# Edits to a minibinder against prefoldin subunit beta

The target is prefoldin subunit beta, from Archaea.

Target sequence: MVTEDIRQRLQMVVAELQSSAQQVASVSGQIKELEATLEHLSTQEEDRAVYRQSGPLLLEVSDRGKLSEDIEKTITTLKEHEQRLVVQEETLRTQYDQMVKQFEGS

Starting binder: SEWFKTPEDFEEYLRRYREAKALAERLGRRLLEARRRAGEGDDVVVLPAVLADDKANPIIILAVQRA

Predicted complex (target, then binder):
């Protein structure tokens, strides 16, 4: 069991922590990119075209307000996902700390 | 929204995003070349975009800006 089982469990939790941290960083990076997009759109001159990609095509955006609104919705969704990942990471961290205490006591 | 229920959902989003961004960068260079041939002194900036559906499909934006 005893020491080897705890060691294997610790290794699994460490791997999960590393994966969770990488996911949080990835979601955070996407949020920052979209926030930068909103800033660019807010300063875009009315007479300078904005296109959206649709496969091999570029389609001119006629309603930039709607586009900004859609991007804001995406950011909200990503922030909700980031929050879930952060809570998951906190849970894993607590589990890791408890398992370390068990390992040190054995 | 339920866009990212599993880690695989977000990984798929990132894959689609990278593919769409790479294509948009190629299209942006062609757009910039066409505008320069027409005498325009513009830049084209590739911007991350809106998720258009419940599968989190990325949409890349290109903005024409003054140089």
């Amino acid at each position: 069991m005893v020491t080897e089982d705890i060691r294997q469990r610790l290794q699994m939790v460490v791997a999960e922590l590393q994966s969770s941290a990488q996911q949080v960083a990835s979601v955070s990076g996407q949020i920052k990119e979209l926030e930068a997009t909103l800033e660019h759109l807010s300063t875009q001159e009315e007479d300078r075209a904005v296109y959206r990609q649709s496969g091999p095509l570029l389609l001119e955006v006629s309603d930039r307000g709607k586009l900004s609104e859609d991007i804001e919705k995406t950011i909200t969704t990503l922030k909700e996902h980031e929050q879930r990942l952060v809570v998951q990471e906190e849970t894993l961290r607590t589990q890791y700390d408890q398992m370390v205490k068990q390992f040190e006591g054995s | 929204s339920e866009w990212f229920k599993t880690p695989e959902d977000f990984e798929e989003y990132l894959r689609r995003y990278r593919e769409a961004k790479a294509l948009a960068e190629r299209l942006g260079r062609r757009l910039l070349e066409a505008r320069r041939r027409a005498g325009e002194g513009d830049d084209v900036v590739v911007l991350p975009a809106v998720l258009a559906d419940d599968k989190a499909n990325p949409i890349i934006i290109l903005a024409v800006q003054r140089a």

All structures and binding effects described here are computer predictions rather than measurements.

Mutant 1. Leu47Ile leaves the modelled interface about level with the starting design, which serves as the current lead. In the binder's first strand, isoleucine rests against the target's Thr37 and His40 just as leucine does. The side chains match in size and hydrophobicity, and the edit is not kept.

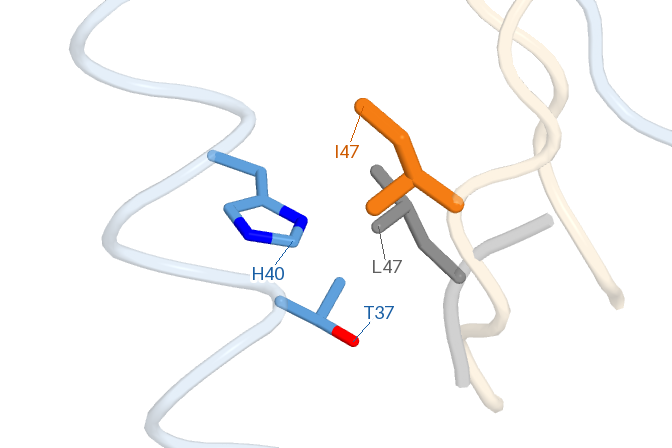
Leu47Ile beside target Thr37 and His40, with the old side chain gray, the new one orange and target residues blue. In every panel, a dashed line is a polar contact in that particular model; the text follows the consensus of the predictions, so the two can differ.

Mutant 2. With Tyr17Leu, the modelled interface deteriorates sharply. Tyr17, in the binder's first helix, hydrogen-bonds to the target's Glu33, which the shorter, nonpolar leucine cannot do. The mutant has no reliable predicted placement on the target, so the hydroxyl, the ring or both may matter.

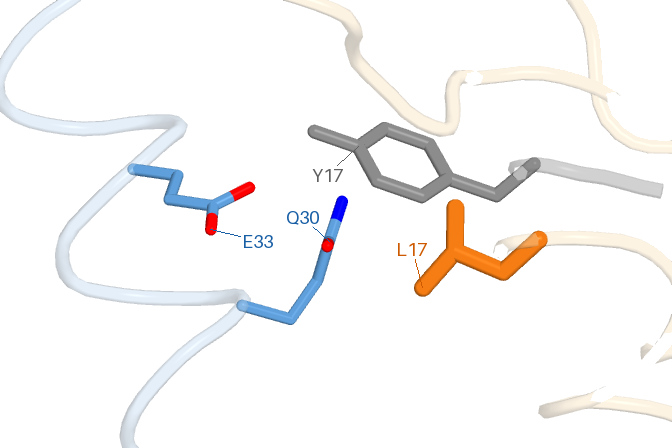
Tyr17Leu with target Gln30 and Glu33.

Mutant 3. Pro48Thr makes little difference to the modelled interface. This first-strand position loses its packing against the target's Glu33 but retains a backbone hydrogen bond to Thr37, which apparently does not require proline. Contacts elsewhere are both gained and lost, and the current lead stands.

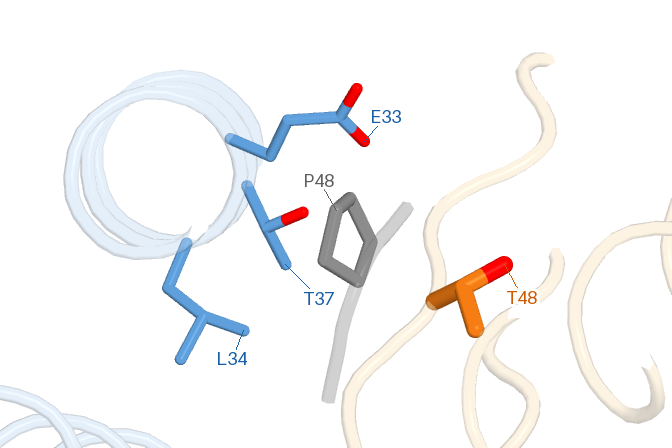
Pro48Thr with target Glu33, Leu34 and Thr37.

Mutant 4. After Tyr13His, the modelled interface is essentially unchanged. From the binder's first helix, histidine reproduces both the packing and the hydrogen bond that tyrosine makes with the target's Gln30. A smaller polar ring seems adequate here, but brings no advantage and is not adopted.

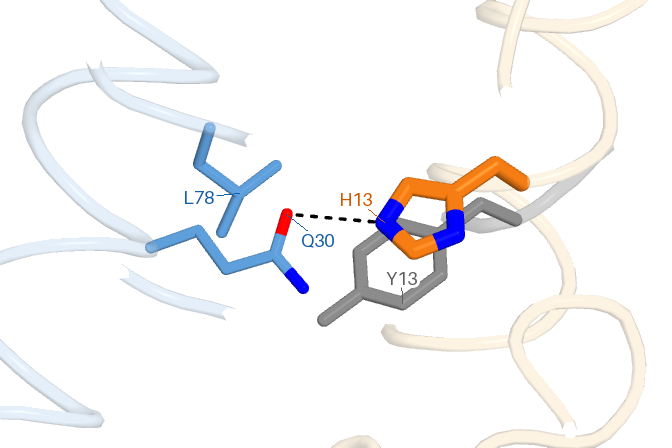
Tyr13His with target Gln30 and Leu78.

Mutant 5. Leu62Arg causes a large deterioration of the modelled interface. Leu62, in the binder's second strand, pairs backbone to backbone with the target's Tyr51 and lays its side chain against Leu58. With arginine, no dependable binding arrangement emerges, plausibly because a long, charged side chain fits this hydrophobic spot poorly.

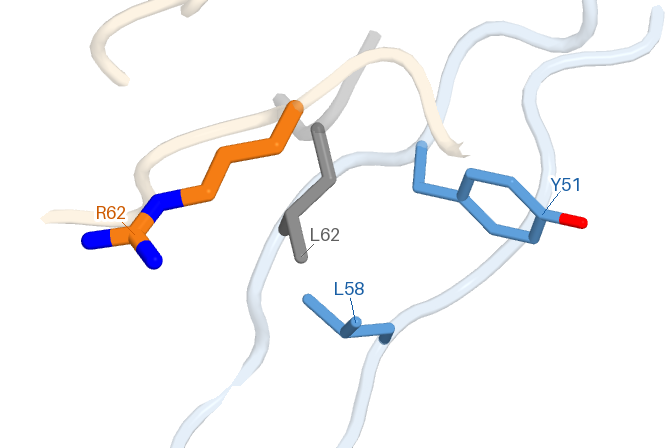
Leu62Arg with target Tyr51 and Leu58.

Mutant 6. Arg66Trp improves the modelled interface and becomes the current lead. Near the end of the binder's second strand, arginine forms salt bridges with the target's Glu45 and Asp47, but also lies close to the positive Arg48. Tryptophan gives up the salt bridges and continues to pack against Arg48. Removing the repulsion and offering that arginine a broad aromatic face probably outweighs the loss.

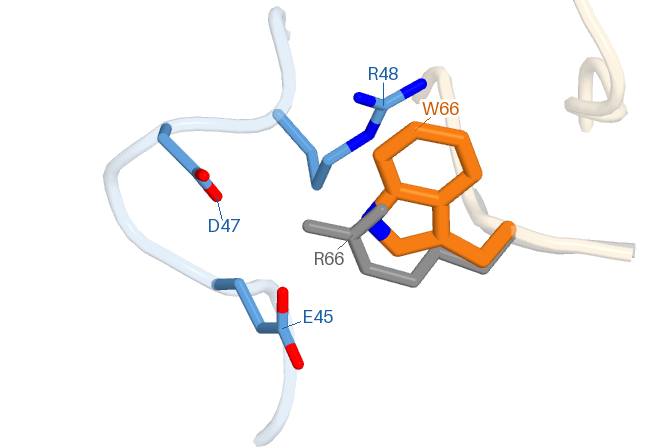
Arg66Trp with target Glu45, Asp47 and Arg48.

Mutant 7. On introducing Ile60Asn, the modelled interface deteriorates. Ile60, in the binder's second strand, makes a backbone-to-backbone hydrogen bond with the target's Gln53, whereas asparagine only grazes that residue. Farther away, the binder's Trp3 leaves target Thr74 and Thr77. Asparagine favors strands less than isoleucine does, which may loosen the pairing.

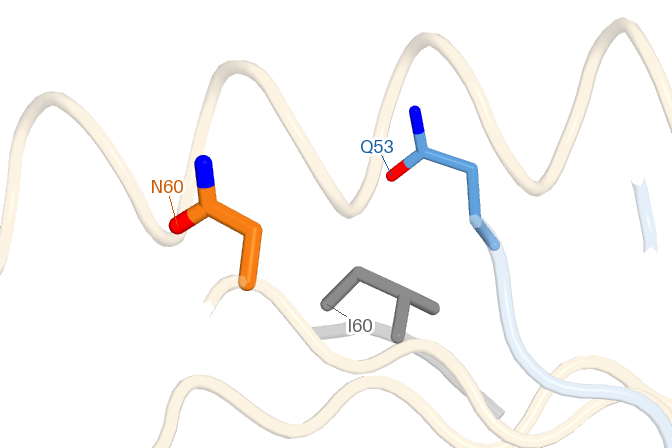
Ile60Asn with target Gln53, the old binder superimposed on the new pose.

Mutant 8. Leu47Ile, now in the Trp66 background, makes the modelled interface deteriorate. Leucine here contacts the target's Thr37, His40 and Leu41, while isoleucine retains only a slight touch on Leu41. A salt bridge between binder Asp42 and target Arg48 also disappears. Given the neutral result in mutant 1, the cost of isoleucine appears to depend on context.

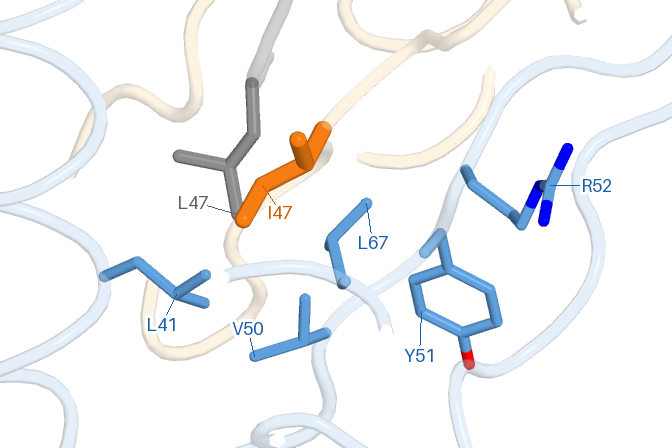
Leu47Ile with target Leu41, Val50, Tyr51, Arg52 and Leu67, the old binder superimposed on the new pose.

Mutant 9. Ile59Glu has no appreciable effect on the modelled interface. In the binder's second strand, glutamate turns a marginal contact with the target's Arg52 into a salt bridge. The binder's Gln65 meanwhile loses a hydrogen bond to target Gln44, and binder Leu14 leaves target Gln30. These losses may cancel any gain, and isoleucine stays.

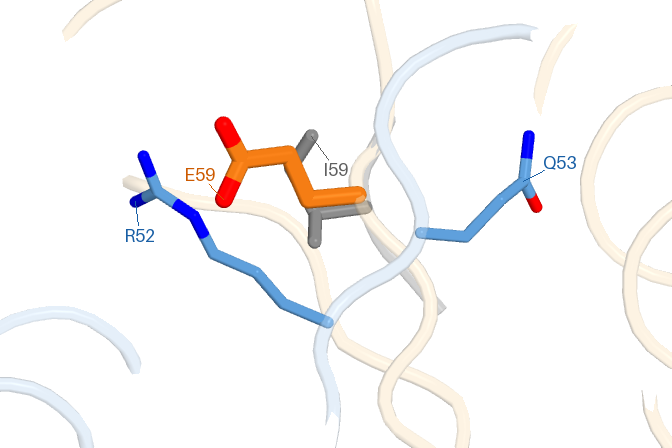
Ile59Glu with target Arg52 and Gln53.

Mutant 10. With Phe10Met, the modelled interface deteriorates. In the binder's first helix, phenylalanine covers the target's Ser26 and Val27, while methionine contacts Val27 and His81. The binder's Tyr13 also loses its hydrogen bond to target Gln30, and binder Leu14 its packing there. The rigid ring may seat this helix better than a flexible chain does.

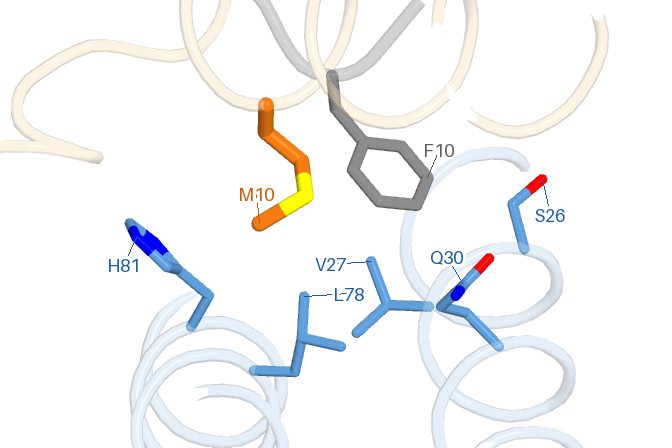
Phe10Met with target Ser26, Val27, Gln30, Leu78 and His81.

Mutant 11. Leu47Tyr yields an improved modelled interface and takes over as the current lead, carrying Trp66 with it. Tyrosine keeps the packing on the target's Thr37 and His40, though not on Leu41. The binder's first helix also adjusts, with Phe10 reaching target Gln23 and Leu85. A flat ring may cover the target's helical surface better than leucine or isoleucine, although the local contacts alone do not explain the gain.

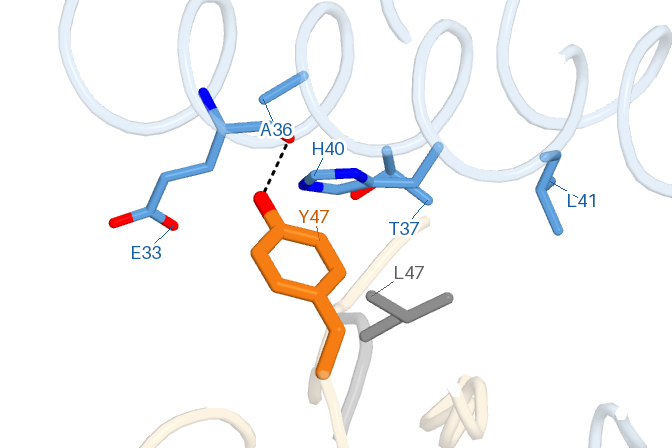
Leu47Tyr with target Glu33, Ala36, Thr37, His40 and Leu41.

Mutant 12. Leu51Phe neither improves nor weakens the modelled interface noticeably. Either side chain extends from the binder's first strand onto the target's Leu67, Asp70, Ile71 and Thr74. This largely hydrophobic patch seems to have room for a ring without rewarding it, so leucine remains.

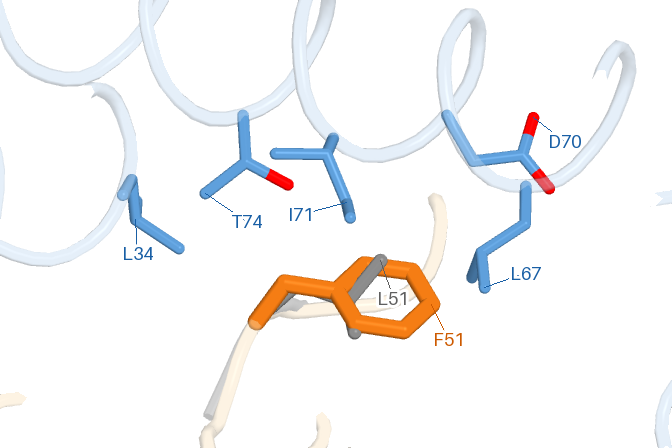
Leu51Phe with target Leu34, Leu67, Asp70, Ile71 and Thr74.

Mutant 13. Under Tyr13Phe, the modelled interface deteriorates. Phenylalanine preserves the packing against the target's Gln30 and Leu78 but lacks the hydroxyl that hydrogen-bonds to Gln30. Histidine kept that bond at no cost in mutant 4, so the two results suggest that this position needs a polar group on its ring.

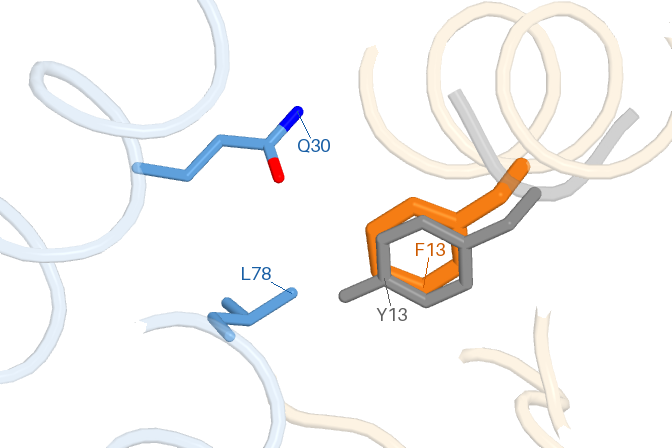
Tyr13Phe with target Gln30 and Leu78.

Mutant 14. Ile59Glu, this time with Tyr47 present, makes the modelled interface deteriorate severely. Isoleucine now packs against the target's Arg52, whereas glutamate hardly reaches it and forms no salt bridge. The binder shifts on the target, and its Phe10 loses target Gln23 and Leu85. Unlike in mutant 9, glutamate sacrifices established packing without a charge pair in return, which may account for the difference.

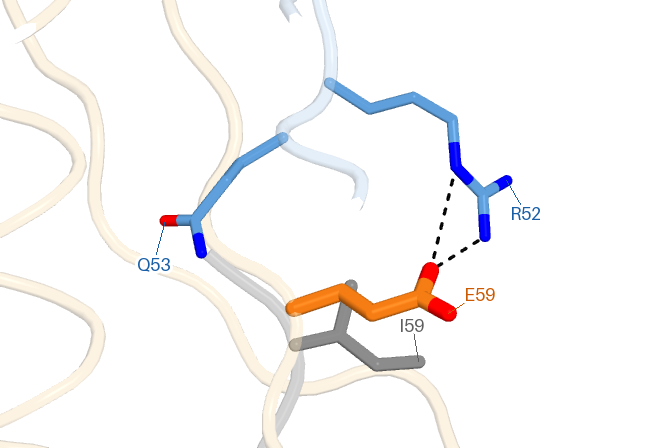
Ile59Glu with target Arg52 and Gln53.

Mutant 15. Ala52His leads to a much poorer modelled interface. Ala52, in the binder's first strand, hydrogen-bonds through its backbone to the target's Thr74. Histidine loses this bond and merely brushes Gln30 and Thr74. A small side chain is probably what lets the backbone come close enough.

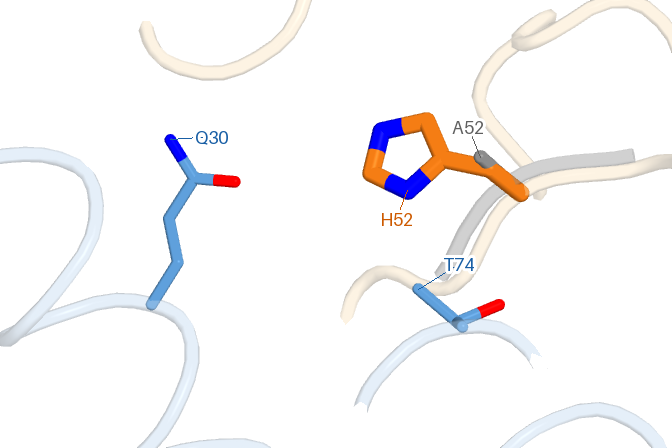
Ala52His with target Gln30 and Thr74.

Mutant 16. With Leu62Gly, the modelled interface deteriorates greatly. The backbone hydrogen bond to the target's Tyr51 survives, but the packing on Leu58 is gone, and the contacts of the binder's first helix rearrange. Glycine also makes a strand more flexible. Together with the arginine result, this suggests that the position needs a hydrophobic side chain as well as backbone pairing.

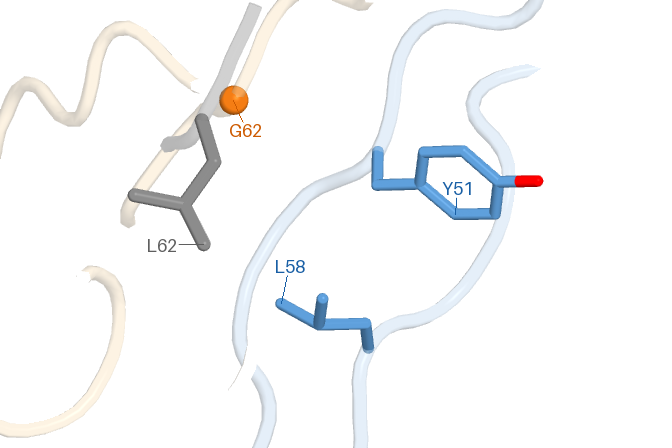
Leu62Gly with target Tyr51 and Leu58.

Mutant 17. Ala63Ile improves the modelled interface, and joins Tyr47 and Trp66 in the current lead. From the binder's second strand, alanine scarcely reaches the target's Gln44, Ala49 and Val50, whereas isoleucine packs against Leu41 and Val50. The larger side chain probably fills spare hydrophobic space. The binder's Tyr47 also gains a hydrogen bond to target Thr37.

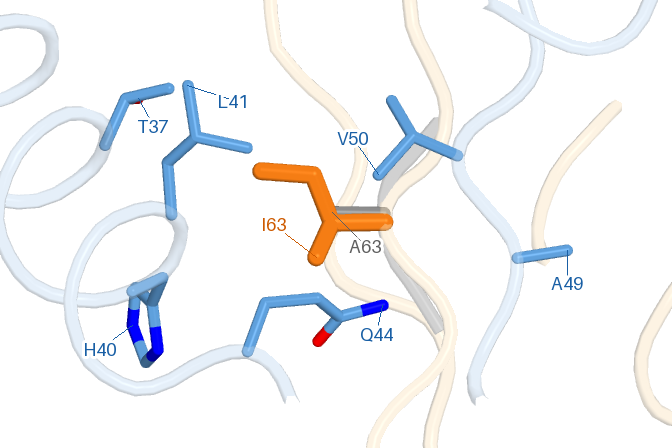
Ala63Ile with target Thr37, His40, Leu41, Gln44, Ala49 and Val50.

Mutant 18. Tyr47Phe leaves the modelled interface much as it was. Phenylalanine loses the hydrogen bonds to the target's Thr37 and the backbone of Glu33, along with the packing on Thr37, but stays against His40. The ring therefore seems to matter more than the hydroxyl, in contrast to binder position 13. Tyrosine is retained.

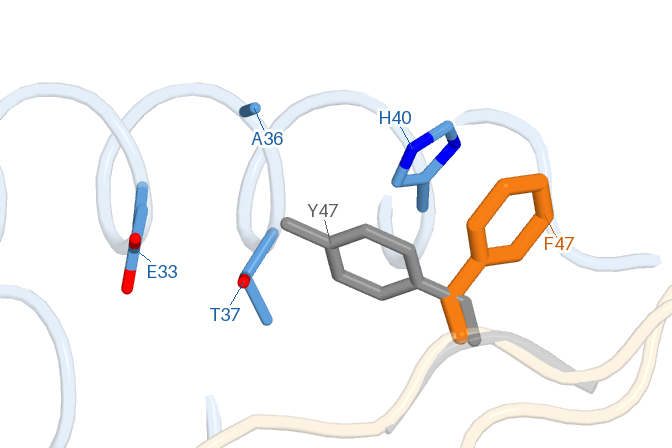
Tyr47Phe with target Glu33, Ala36, Thr37 and His40.

Mutant 19. After Ile63Phe, the modelled interface holds roughly steady. Phenylalanine keeps the contacts with the target's Leu41 and Val50 and adds Thr37 and Gln44. However, the binder's Tyr47 and Gln65 lose hydrogen bonds to the target backbone at Glu33 and His40, respectively. Bulk beyond isoleucine seems to trade some contacts for others, and the edit is not kept.

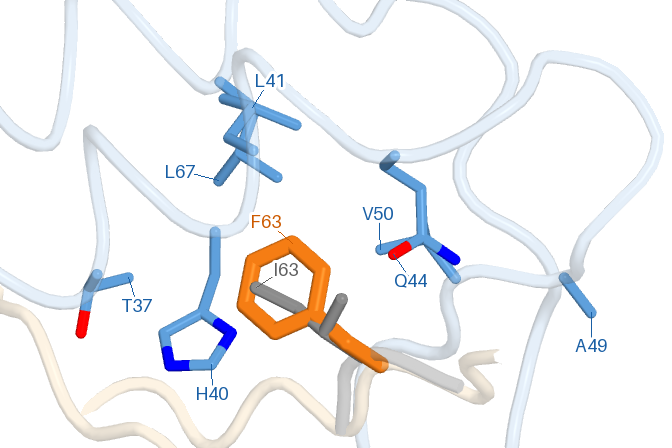
Ile63Phe with target Thr37, His40, Leu41, Gln44, Ala49, Val50 and Leu67.

The best design overall is mutant 17, which carries Leu47Tyr + Ala63Ile + Arg66Trp. Its modelled interface is predicted with confidence and is greatly improved over that of the starting binder.

Final binder: SEWFKTPEDFEEYLRRYREAKALAERLGRRLLEARRRAGEGDDVVVYPAVLADDKANPIIILIVQWA

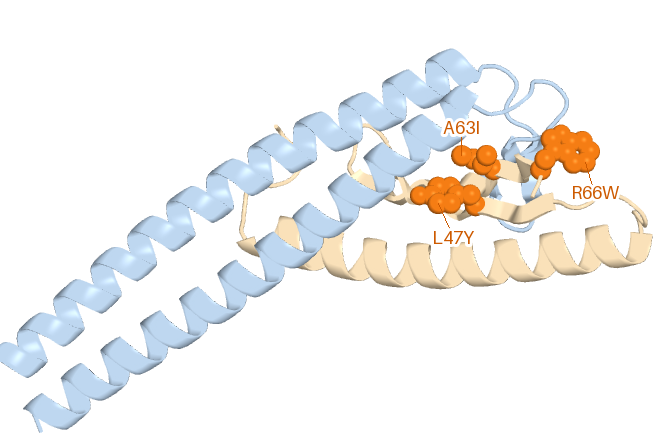
The final complex, with the target pale blue, the binder pale orange and the side chains that differ from the start as orange spheres.

The predictions favor a binder whose second strand pairs with the target's backbone, through binder positions 60, 62 and 64 against target Gln53, Tyr51 and Ala49. Hydrophobic side chains appear to support this pairing: isoleucine at 59 and 60, leucine at 62 against target Leu58, and isoleucine or phenylalanine at 63 against target Leu41 and Val50. At 66, tryptophan is preferred to arginine beside the target's Arg48.

Against the target's helices, the predictions favor an aromatic ring at binder position 47 by His40, leucine or phenylalanine at 51 by Leu67 and Ile71, and a small residue at 52 by Thr74. The binder's first helix does best with phenylalanine at 10, a hydrogen-bonding ring at 13 for target Gln30, and tyrosine at 17 for target Glu33.

The largest predicted losses come from arginine or glycine at binder position 62, leucine at 17, histidine at 52 and, in one background, glutamate at 59. The models also disfavor asparagine at 60, methionine at 10 and phenylalanine at 13, while isoleucine at 47 is neutral at best.